The target was a bacterial FAS1 domain-containing protein.

Target sequence: MLKRIAKVFTFIIAAVTFSTIAHANHHGMKKDIVDVAVENGSFTTLVAAVKAGGLVDTLKGEGPFTVFAPTDEAFAKLPEGTVEMLLKPENKDKLVAILTYHVVAGKVMAADVVTIDSAATVQGGMLAVSTNGEMVMINDAKVVAADVKASNGVIHVIDTVLMPK

Starting minibinder sequence: SPGGSFARYPEETLEDIIRKVKRKLRRVLRAGSSREERRKAARYRNVIRNAERVLREKRRARAQ

Predicted starting complex, target first:
Amino acid sequence: MLKRIAKVFTFIIAAVTFSTIAHANHHGMKKDIVDVAVENGSFTTLVAAVKAGGLVDTLKGEGPFTVFAPTDEAFAKLPEGTVEMLLKPENKDKLVAILTYHVVAGKVMAADVVTIDSAATVQGGMLAVSTNGEMVMINDAKVVAADVKASNGVIHVIDTVLMPK
Amino acid sequence: SPGGSFARYPEETLEDIIRKVKRKLRRVLRAGSSREERRKAARYRNVIRNAERVLREKRRARAQ
């Protein structure tokens, strides 16, 4: 008798707990570009740079934004000491120029990217867009993941840092 | 795997690429046959071909 009551009680508690967890998982799933970059874990250098550049609030704005996001591996391709130099307060204007060169105003999905030859950046310079077989290139950077959705835009993951001329 | 960008894209993204680029190709072909229009058409045909091939490969792999 006690064993049967315990099984029924355990099942009811589990069902209630499961429903509560499910509701929590559906709530608050809208994440902006900054939230997505932080959660991913592959963009720790980019996130630090965005913070140092004072661009967190800008990239949490209404948008829409298209961000070509370099991975930590992409940043590791830069000459030794480059990231440390850019993060110094005296280099903030240069850092902001580099970061805004990764941002295009508007929502440019992968299907749009593959049809354009260039895109204007928030920095003011142009990105060259090309395709070569299955490869999508932004300047010299390969797009290694595309259409990473955010509430205020879209992220395309790149394997090389974009440097303005 | 081949270092192709499309290989890493979701099937839905490849389907959207194919659909949108086919529409743009039809517009370019109707617009004329200038050197620029021929270059765009050639680019769009290559994008469609490669996206369709990768999509077929992904679907085949998923069915296994």
């Amino acid at each position: 008798m006690l064993k049967r009551i315990a099984k029924v009680f355990t099942f009811i508690i589990a069902a209630v707990t499961f429903s509560t967890i499910a509701h929590a998982n559906h709530h608050g799933m809208k994440k902006d570009i900054v939230d997505v970059a932080v959660e991913n874990g592959s963009f720790t250098t980019l996130v630090a740079a965005v913070k140092a550049g004072g661009l967190v609030d800008t990239l949490k704005g209404e948008g829409p934004f298209t961000v070509f996001a370099p991975t930590d591996e992409a940043f590791a391709k830069l000459p030794e000491g480059t990231v440390e130099m850019l993060l110094k307060p005296e280099n903030k204007d240069k850092l902001v120029a580099i970061l805004t060169y990764h941002v295009v105003a508007g929502k440019v999905m992968a299907a749009d990217v593959v049809t354009i030859d260039s895109a204007a950046t928030v920095q003011g310079g142009m990105l060259a867009v090309s395709t070569n077989g299955e490869m999508v290139m932004i300047n010299d950077a390969k797009v290694v993941a595309a259409d990473v959705k955010a509430s205020n835009g879209v992220i395309h993951v790149i394997d090389t840092v974009l440097m303005p001329k | 795997s081949p270092g192709g960008s499309f290989a890493r894209y979701p099937e839905e993204t490849l389907e959207d690429i194919i659909r949108k680029v086919k529409r743009k190709l039809r517009r370019v072909l109707r617009a004329g046959s200038s050197r620029e229009e021929r270059r765009k058409a050639a680019r769009y045909r290559n994008v469609i071909r490669n996206a369709e091939r990768v999509l077929r490969e992904k679907r085949r792999a998923r069915a296994q």

All structures and binding effects described here, however plausible, were computed rather than measured.

## Step 1: F6H/R43F/R53K

Change: F6H/R43F/R53K. Predicted verdict: strongly destabilizing for binding. In the starting design, binder loop residue F6 lay against target V114, E134 and V136. On binder helix 2, R43 hydrogen-bonded to the backbone of target I116 and formed a salt bridge with target D117, while R53 paired with target E134. The variant could not be placed reliably, and no single mutation could be blamed. The starting design remained the incumbent.

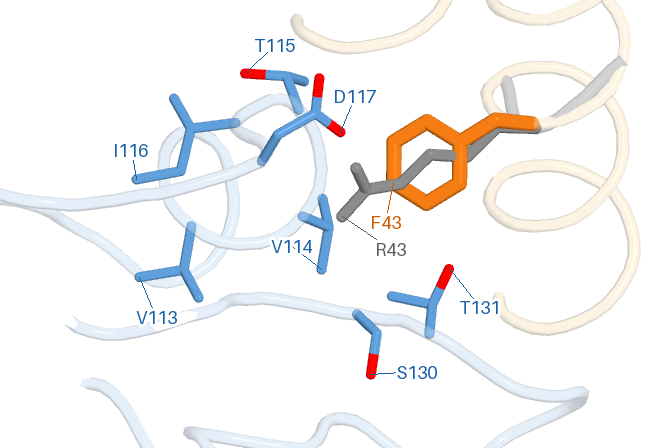
R43F overlaid on the earlier pose, with the old side chain gray, the new one orange and target residues, including T115, I116 and D117, blue. These views use one predicted model apiece and draw its polar contacts as dashes; the text follows the consensus of the predictions, so the two can differ.

## Step 2: Y9R

In silico, Y9R sharply lowered affinity for the target. Binder loop residue Y9 had rested on target V143, A145 and A146, whereas the variant had no dependable binding mode. A flexible, charged side chain probably suited this nonpolar patch poorly. The mutation was dropped.

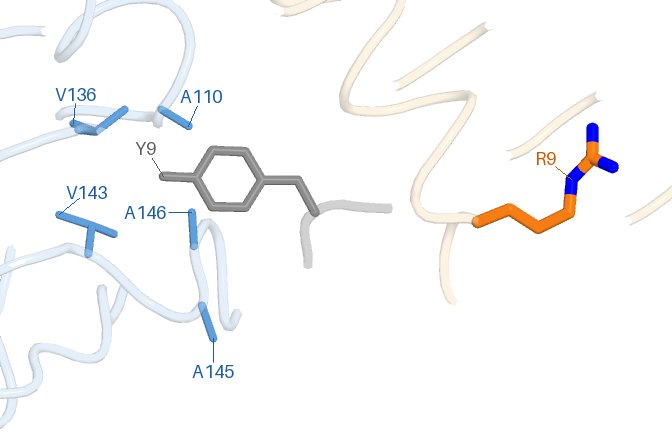
Y9R overlaid on the earlier pose, beside target V143, A145 and A146.

## Step 3: N50L

The binder with N50L was a weaker predicted hit than the incumbent. Both side chains met target G133 from helix 2. Farther away, binder S5 lost its packing with target M135 and V136 and its hydrogen bond to the target V143 backbone. Leucine may have shifted how the binder sat, and N50 was retained.

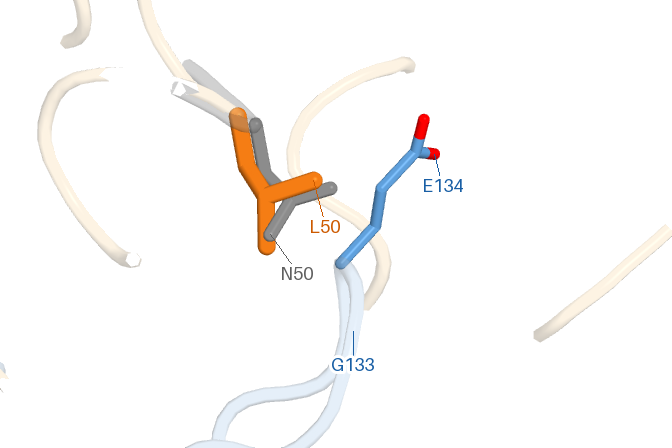
N50L with target G133 and E134.

## Step 4: Y9F

The Y9F variant was predicted to bind the target far better. Binder F9 covered the same target residues as the tyrosine had: V143, A145 and A146. The contacts alone did not explain the gain, but removing the hydroxyl plausibly spared the cost of burying a polar group while preserving the ring. This variant became the incumbent.

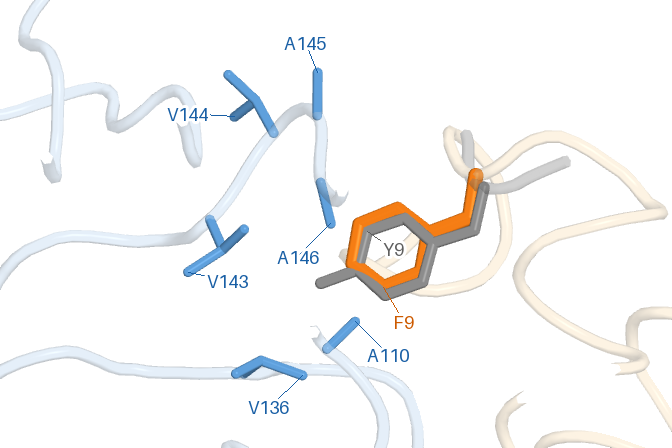
Y9F among target V136, V143, A145 and A146.

## Step 5: R39Y

The modeled complex suggested that R39Y left binding about level with the incumbent. Binder R39, on helix 2, had no persistent target contact, and tyrosine only grazed target D117. The position appeared peripheral, and the mutation was not kept.

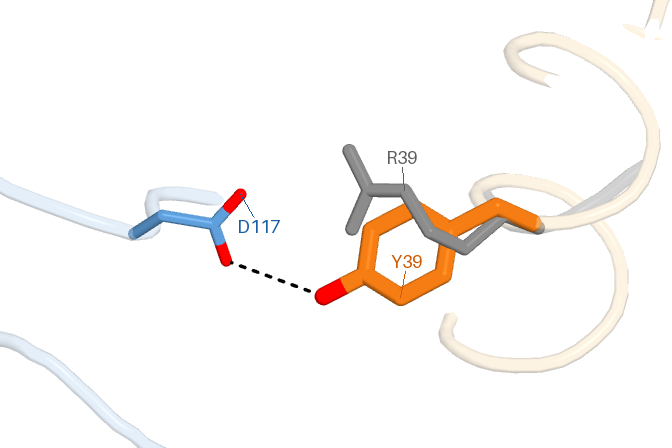
R39Y near target D117.

## Step 6: I17F/R43W/R53H

Change: I17F/R43W/R53H. Predicted verdict: strongly destabilizing for binding. Binder I17, on helix 1, had sat against target A110 and A111, while the two arginines formed salt bridges with target D117 and E134. No trustworthy arrangement emerged for the variant. Added bulk and lost charge pairing were both possible causes, and the incumbent stood.

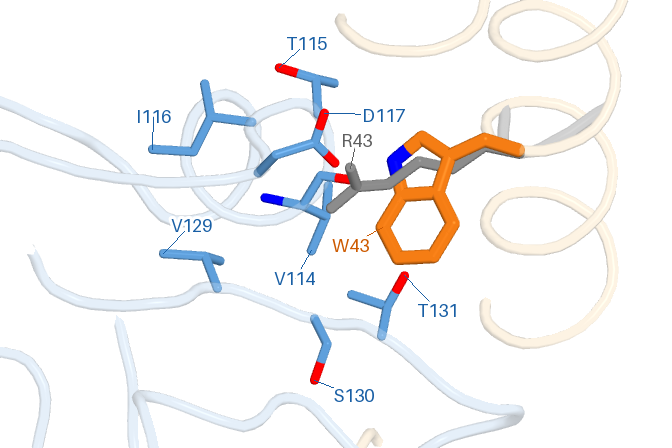
R43W overlaid on the earlier pose, near target V114, T115, I116 and D117.

## Step 7: S5T/D16E/Y44V

In silico, S5T/D16E/Y44V lowered affinity for the target. In the binder loop, T5 preserved serine's hydrogen bonds. On helix 1, E16 touched target A111, whereas D16 had been near the like-charged target D147. On helix 2, V44 lost the tyrosine's contact with target T115.

Some contacts formed elsewhere, but binder F6, F9 and I17 parted from target V114, V143 and A110, respectively. Lost packing may have outweighed the gains, though no mutation was isolated. None was kept.

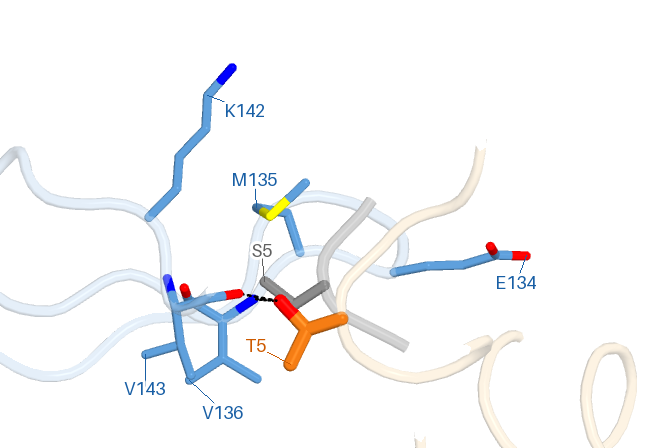
S5T with target E134, M135, V136 and V143.

## Step 8: V47Y

The binder with V47Y was a much weaker predicted hit than the incumbent. Binder V47, on helix 2, had contacted target V114, and tyrosine reached target T131 as well. However, binder F6, I17 and R53 lost their packing against target V114, A110 and E134, respectively. The larger ring probably pushed neighboring parts of the interface apart, and V47 stayed.

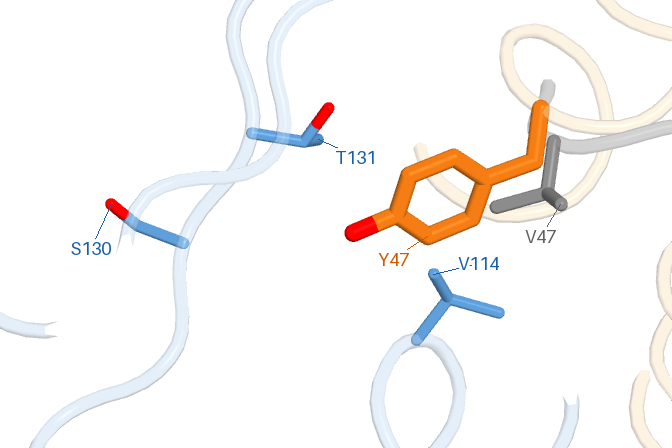
V47Y beside target V114, S130 and T131.

## Step 9: G4A

The G4A variant was predicted to bind about as well as the incumbent. Either residue at this binder loop position only brushed target E134 and M135. Binder R53 lost its packing with target E134 at no evident cost. The added methyl seemed tolerated but was not carried forward.

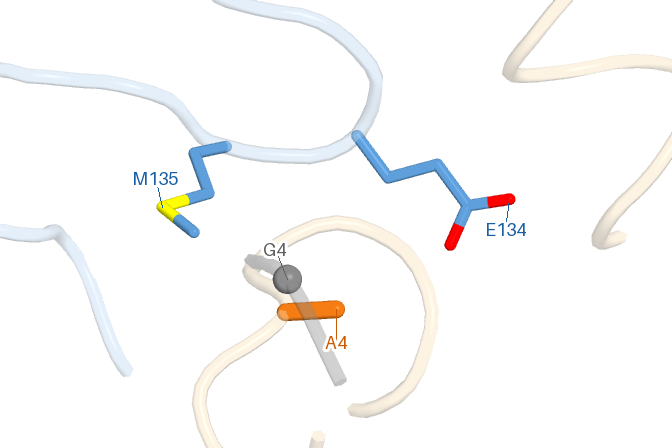
G4A near target E134 and M135.

## Step 10: S1E

The modeled complex suggested that S1E did not appreciably change binding. The binder's N-terminal serine had made glancing contact with target K142. Glutamate found no lasting partner despite that nearby positive charge, perhaps because the chain end was mobile. Binder E36 also came near the like-charged target D117. The incumbent was unchanged.

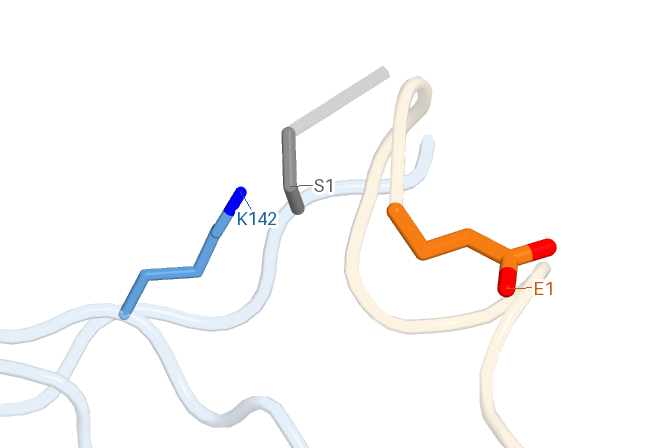
S1E with target K142.

## Step 11: S5R/T13R/I17G

Change: S5R/T13R/I17G. Predicted verdict: strongly destabilizing for binding. Binder S5 had hydrogen-bonded to the target backbone at E134, V136 and V143. On helix 1, T13 had lightly touched target A110 and D147, and I17 had covered target A110 and A111. The variant's position on the target was uncertain. The arginines may have crowded tight sites, and glycine may have cost packing and helix stability, but these effects were not separable. All were discarded.

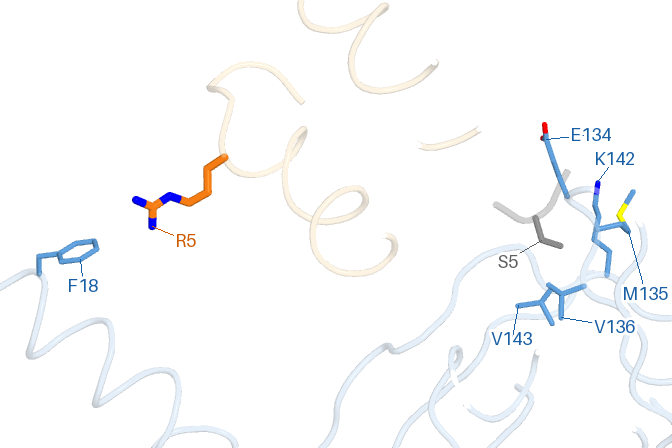
S5R overlaid on the earlier pose, among target E134, M135, V136 and V143.

## Step 12: N46D

In silico, N46D raised affinity for the target. Binder N46, on helix 2, had no sustained target contact, and aspartate only skimmed target G133. So slight a contact did not explain the improvement. N46D joined Y9F in the incumbent.

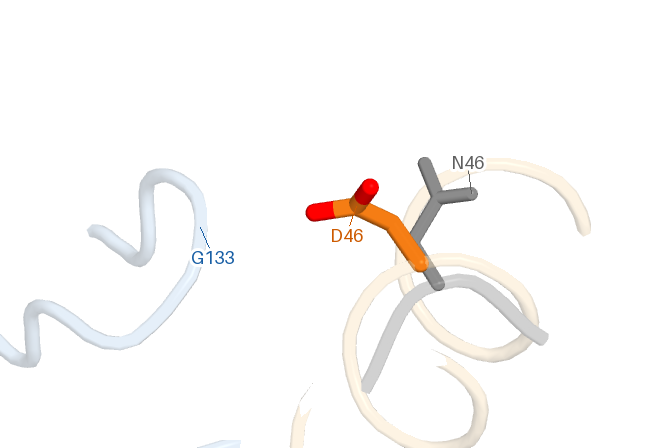
N46D near target G133.

## Step 13: F9V

The binder with F9V was a much weaker predicted hit than the incumbent. Binder F9 had spanned target V136, V143, A145 and A146, of which valine reached only A146. Despite some new contacts elsewhere, the binder loop also lost backbone hydrogen bonds from S1 and G3 to target K142 and from F6 to target E134. The patch apparently needed a side chain that was large as well as nonpolar, and F9 was retained.

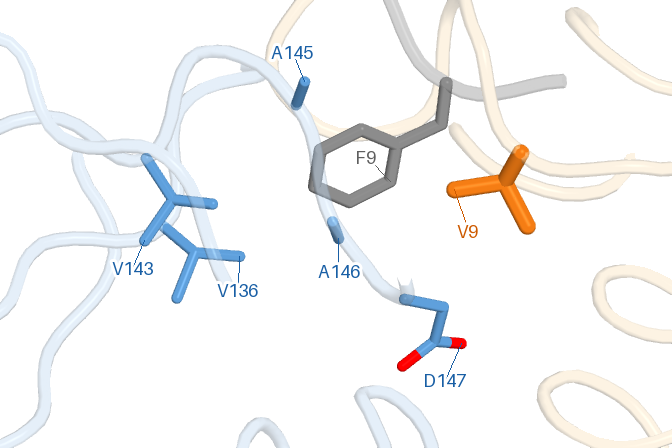
F9V with target V136, V143, A145 and A146.

## Step 14: K20E

The K20E variant was predicted to bind about as well as the incumbent. Both side chains leaned on target A111 from helix 1. The lysine's salt bridge to target D112, seen in the starting design, was already absent in the incumbent, which may explain why reversing the charge mattered little. The mutation was not adopted at this step.

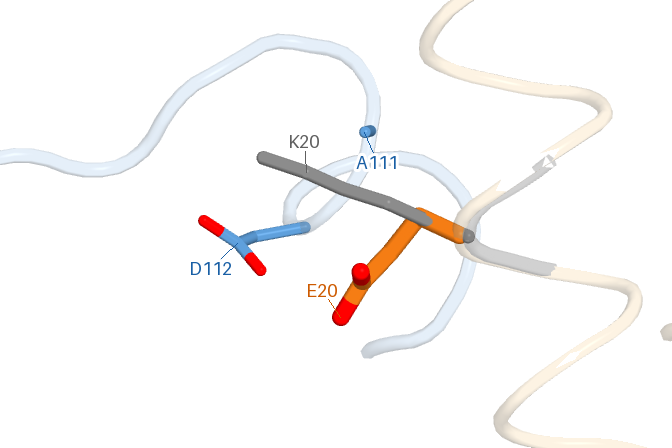
K20E beside target A111 and D112.

## Step 15: R8L/P10S/K20E

The modeled complex suggested that R8L/P10S/K20E tightened binding relative to the incumbent. In the binder loop, L8 gave up arginine's hydrogen bond to the backbone of target V144 but still lay against that residue. Neither P10 nor S10 held a target contact, and E20 stayed on target A111. Binder F9 gained contact with target V144, and binder T13 hydrogen-bonded to the target A146 backbone. Binder K24 lost a hydrogen bond to target T115, R39 a salt bridge to target D117, and V47 its contact with target T131.

Since K20E alone had been neutral, the loop mutations were the likelier contributors, perhaps through a better nonpolar fit around target V144, but neither was tested alone. All three entered the incumbent.

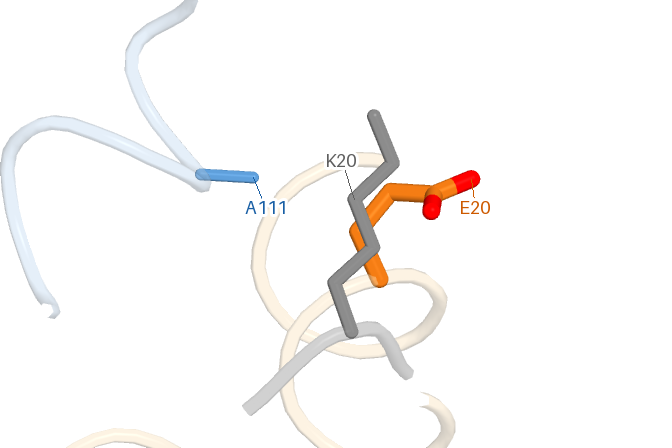
K20E with target A111.

## Step 16: F6R

Change: F6R. Predicted verdict: strongly destabilizing for binding. Binder F6 had nestled among target V114, E134 and V136, with its backbone hydrogen-bonded to that of E134. With arginine, no credible complex was obtained. The two target valines probably favored a nonpolar ring over a buried charge, even with an acidic residue nearby. F6 stayed.

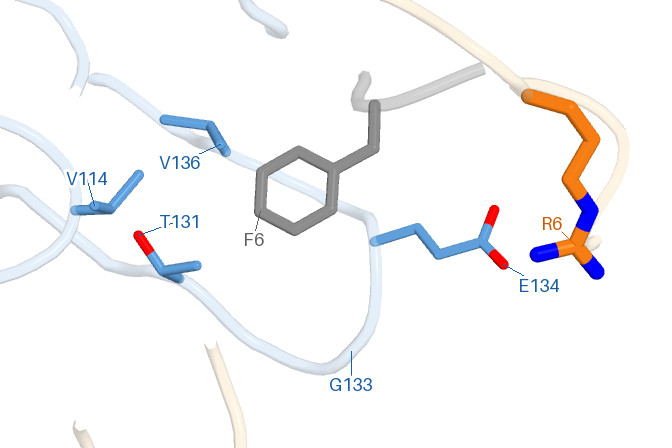
F6R overlaid on the earlier pose, among target V114, E134 and V136.

## Step 17: S1Y/T13Q/R43M

In silico, S1Y/T13Q/R43M greatly lowered affinity for the target. Binder Y1 kept the backbone hydrogen bond to target K142 and added contact with target V144, which binder F9 lost. Binder Q13 still bonded to the target A146 backbone. Binder M43 remained against target T115 but lacked arginine's hydrogen bonds to the target V114 and I116 backbone and its salt bridge with target D117.

Binder K24 and R39 regained their polar links to target T115 and D117, evidently without making up the deficit. Loss of the R43 network was a likely cause, though it was not isolated. The incumbent stood.

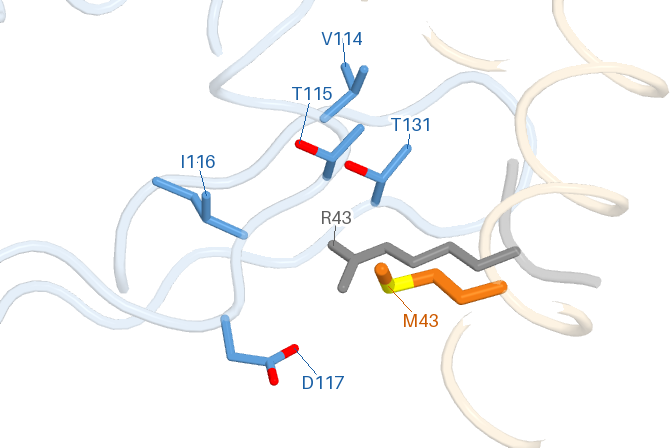
R43M with target V114, T115, I116 and D117.

## Step 18: G4R/T13R/N50L

The binder with G4R/T13R/N50L was a much weaker predicted hit than the incumbent. Binder G4 had skirted target E134 and M135, T13 had bonded to the target A146 backbone, and N50 had met target G133. The variant's placement was too uncertain to assign contacts. N50L had already been unfavorable alone in an earlier design, and the arginines may have added crowding. None was kept.

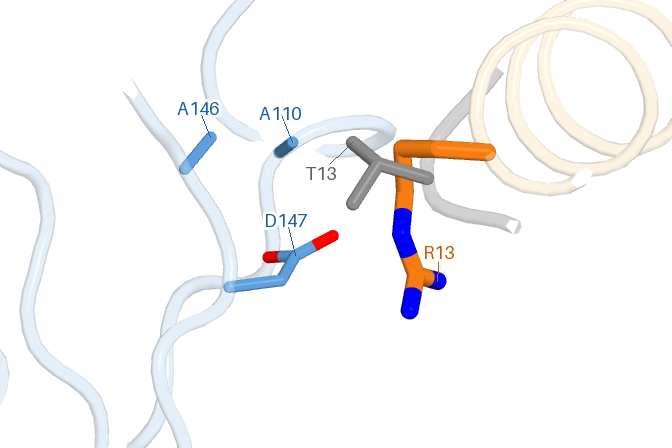
T13R near target A110, A146 and D147.

## Final design

The overall best design carried R8L/Y9F/P10S/K20E/N46D. It was predicted to bind far better than the start, and its interface was modeled with confidence.

Final sequence: SPGGSFALFSEETLEDIIREVKRKLRRVLRAGSSREERRKAARYRDVIRNAERVLREKRRARAQ

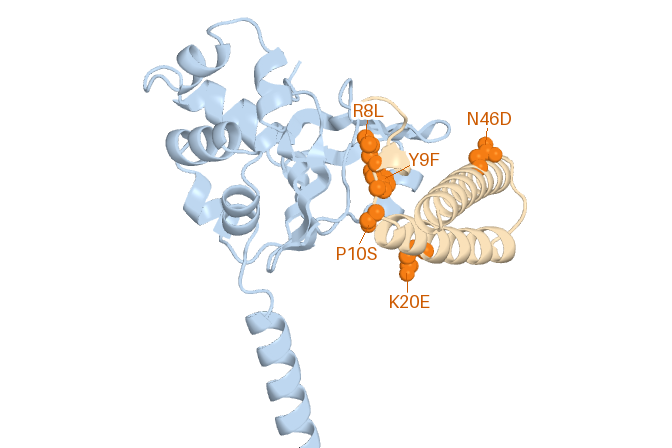
The whole final complex, with the target pale blue, the binder pale orange and the side chains that differ from the start as orange spheres.

## What the predictions favored

The predictions favored a binder loop that laid phenylalanines on the target's nonpolar surface: F6 against target V114 and V136, and F9 across target V136 and V143 to A146. Arginine was strongly disfavored at both positions, and at position 9 phenylalanine far outdid both tyrosine and valine. Binder S1, G3 and S5 tied this loop to the target through hydrogen bonds, while L8 lay against target V144. Binder L8 and S10 were supported only as part of a combination.

On the binder helices, the favored design kept a compact V47 against target V114, N50 beside target G133, and D46, whose benefit remained unexplained. It also retained R43 for the target backbone and D117, R53 for target E134, a small polar T13 at target A146, and I17 and Y44 against target A110 and T115. Evidence for these five came only from combined mutations.

Binder positions 1, 4, 20 and 39 tolerated the single substitutions tried. The changes to avoid were charge at 6 or 9, a small side chain or an added hydroxyl at 9, a bulky ring at 47, leucine at 50 and, less certainly, loss of the arginine at 43.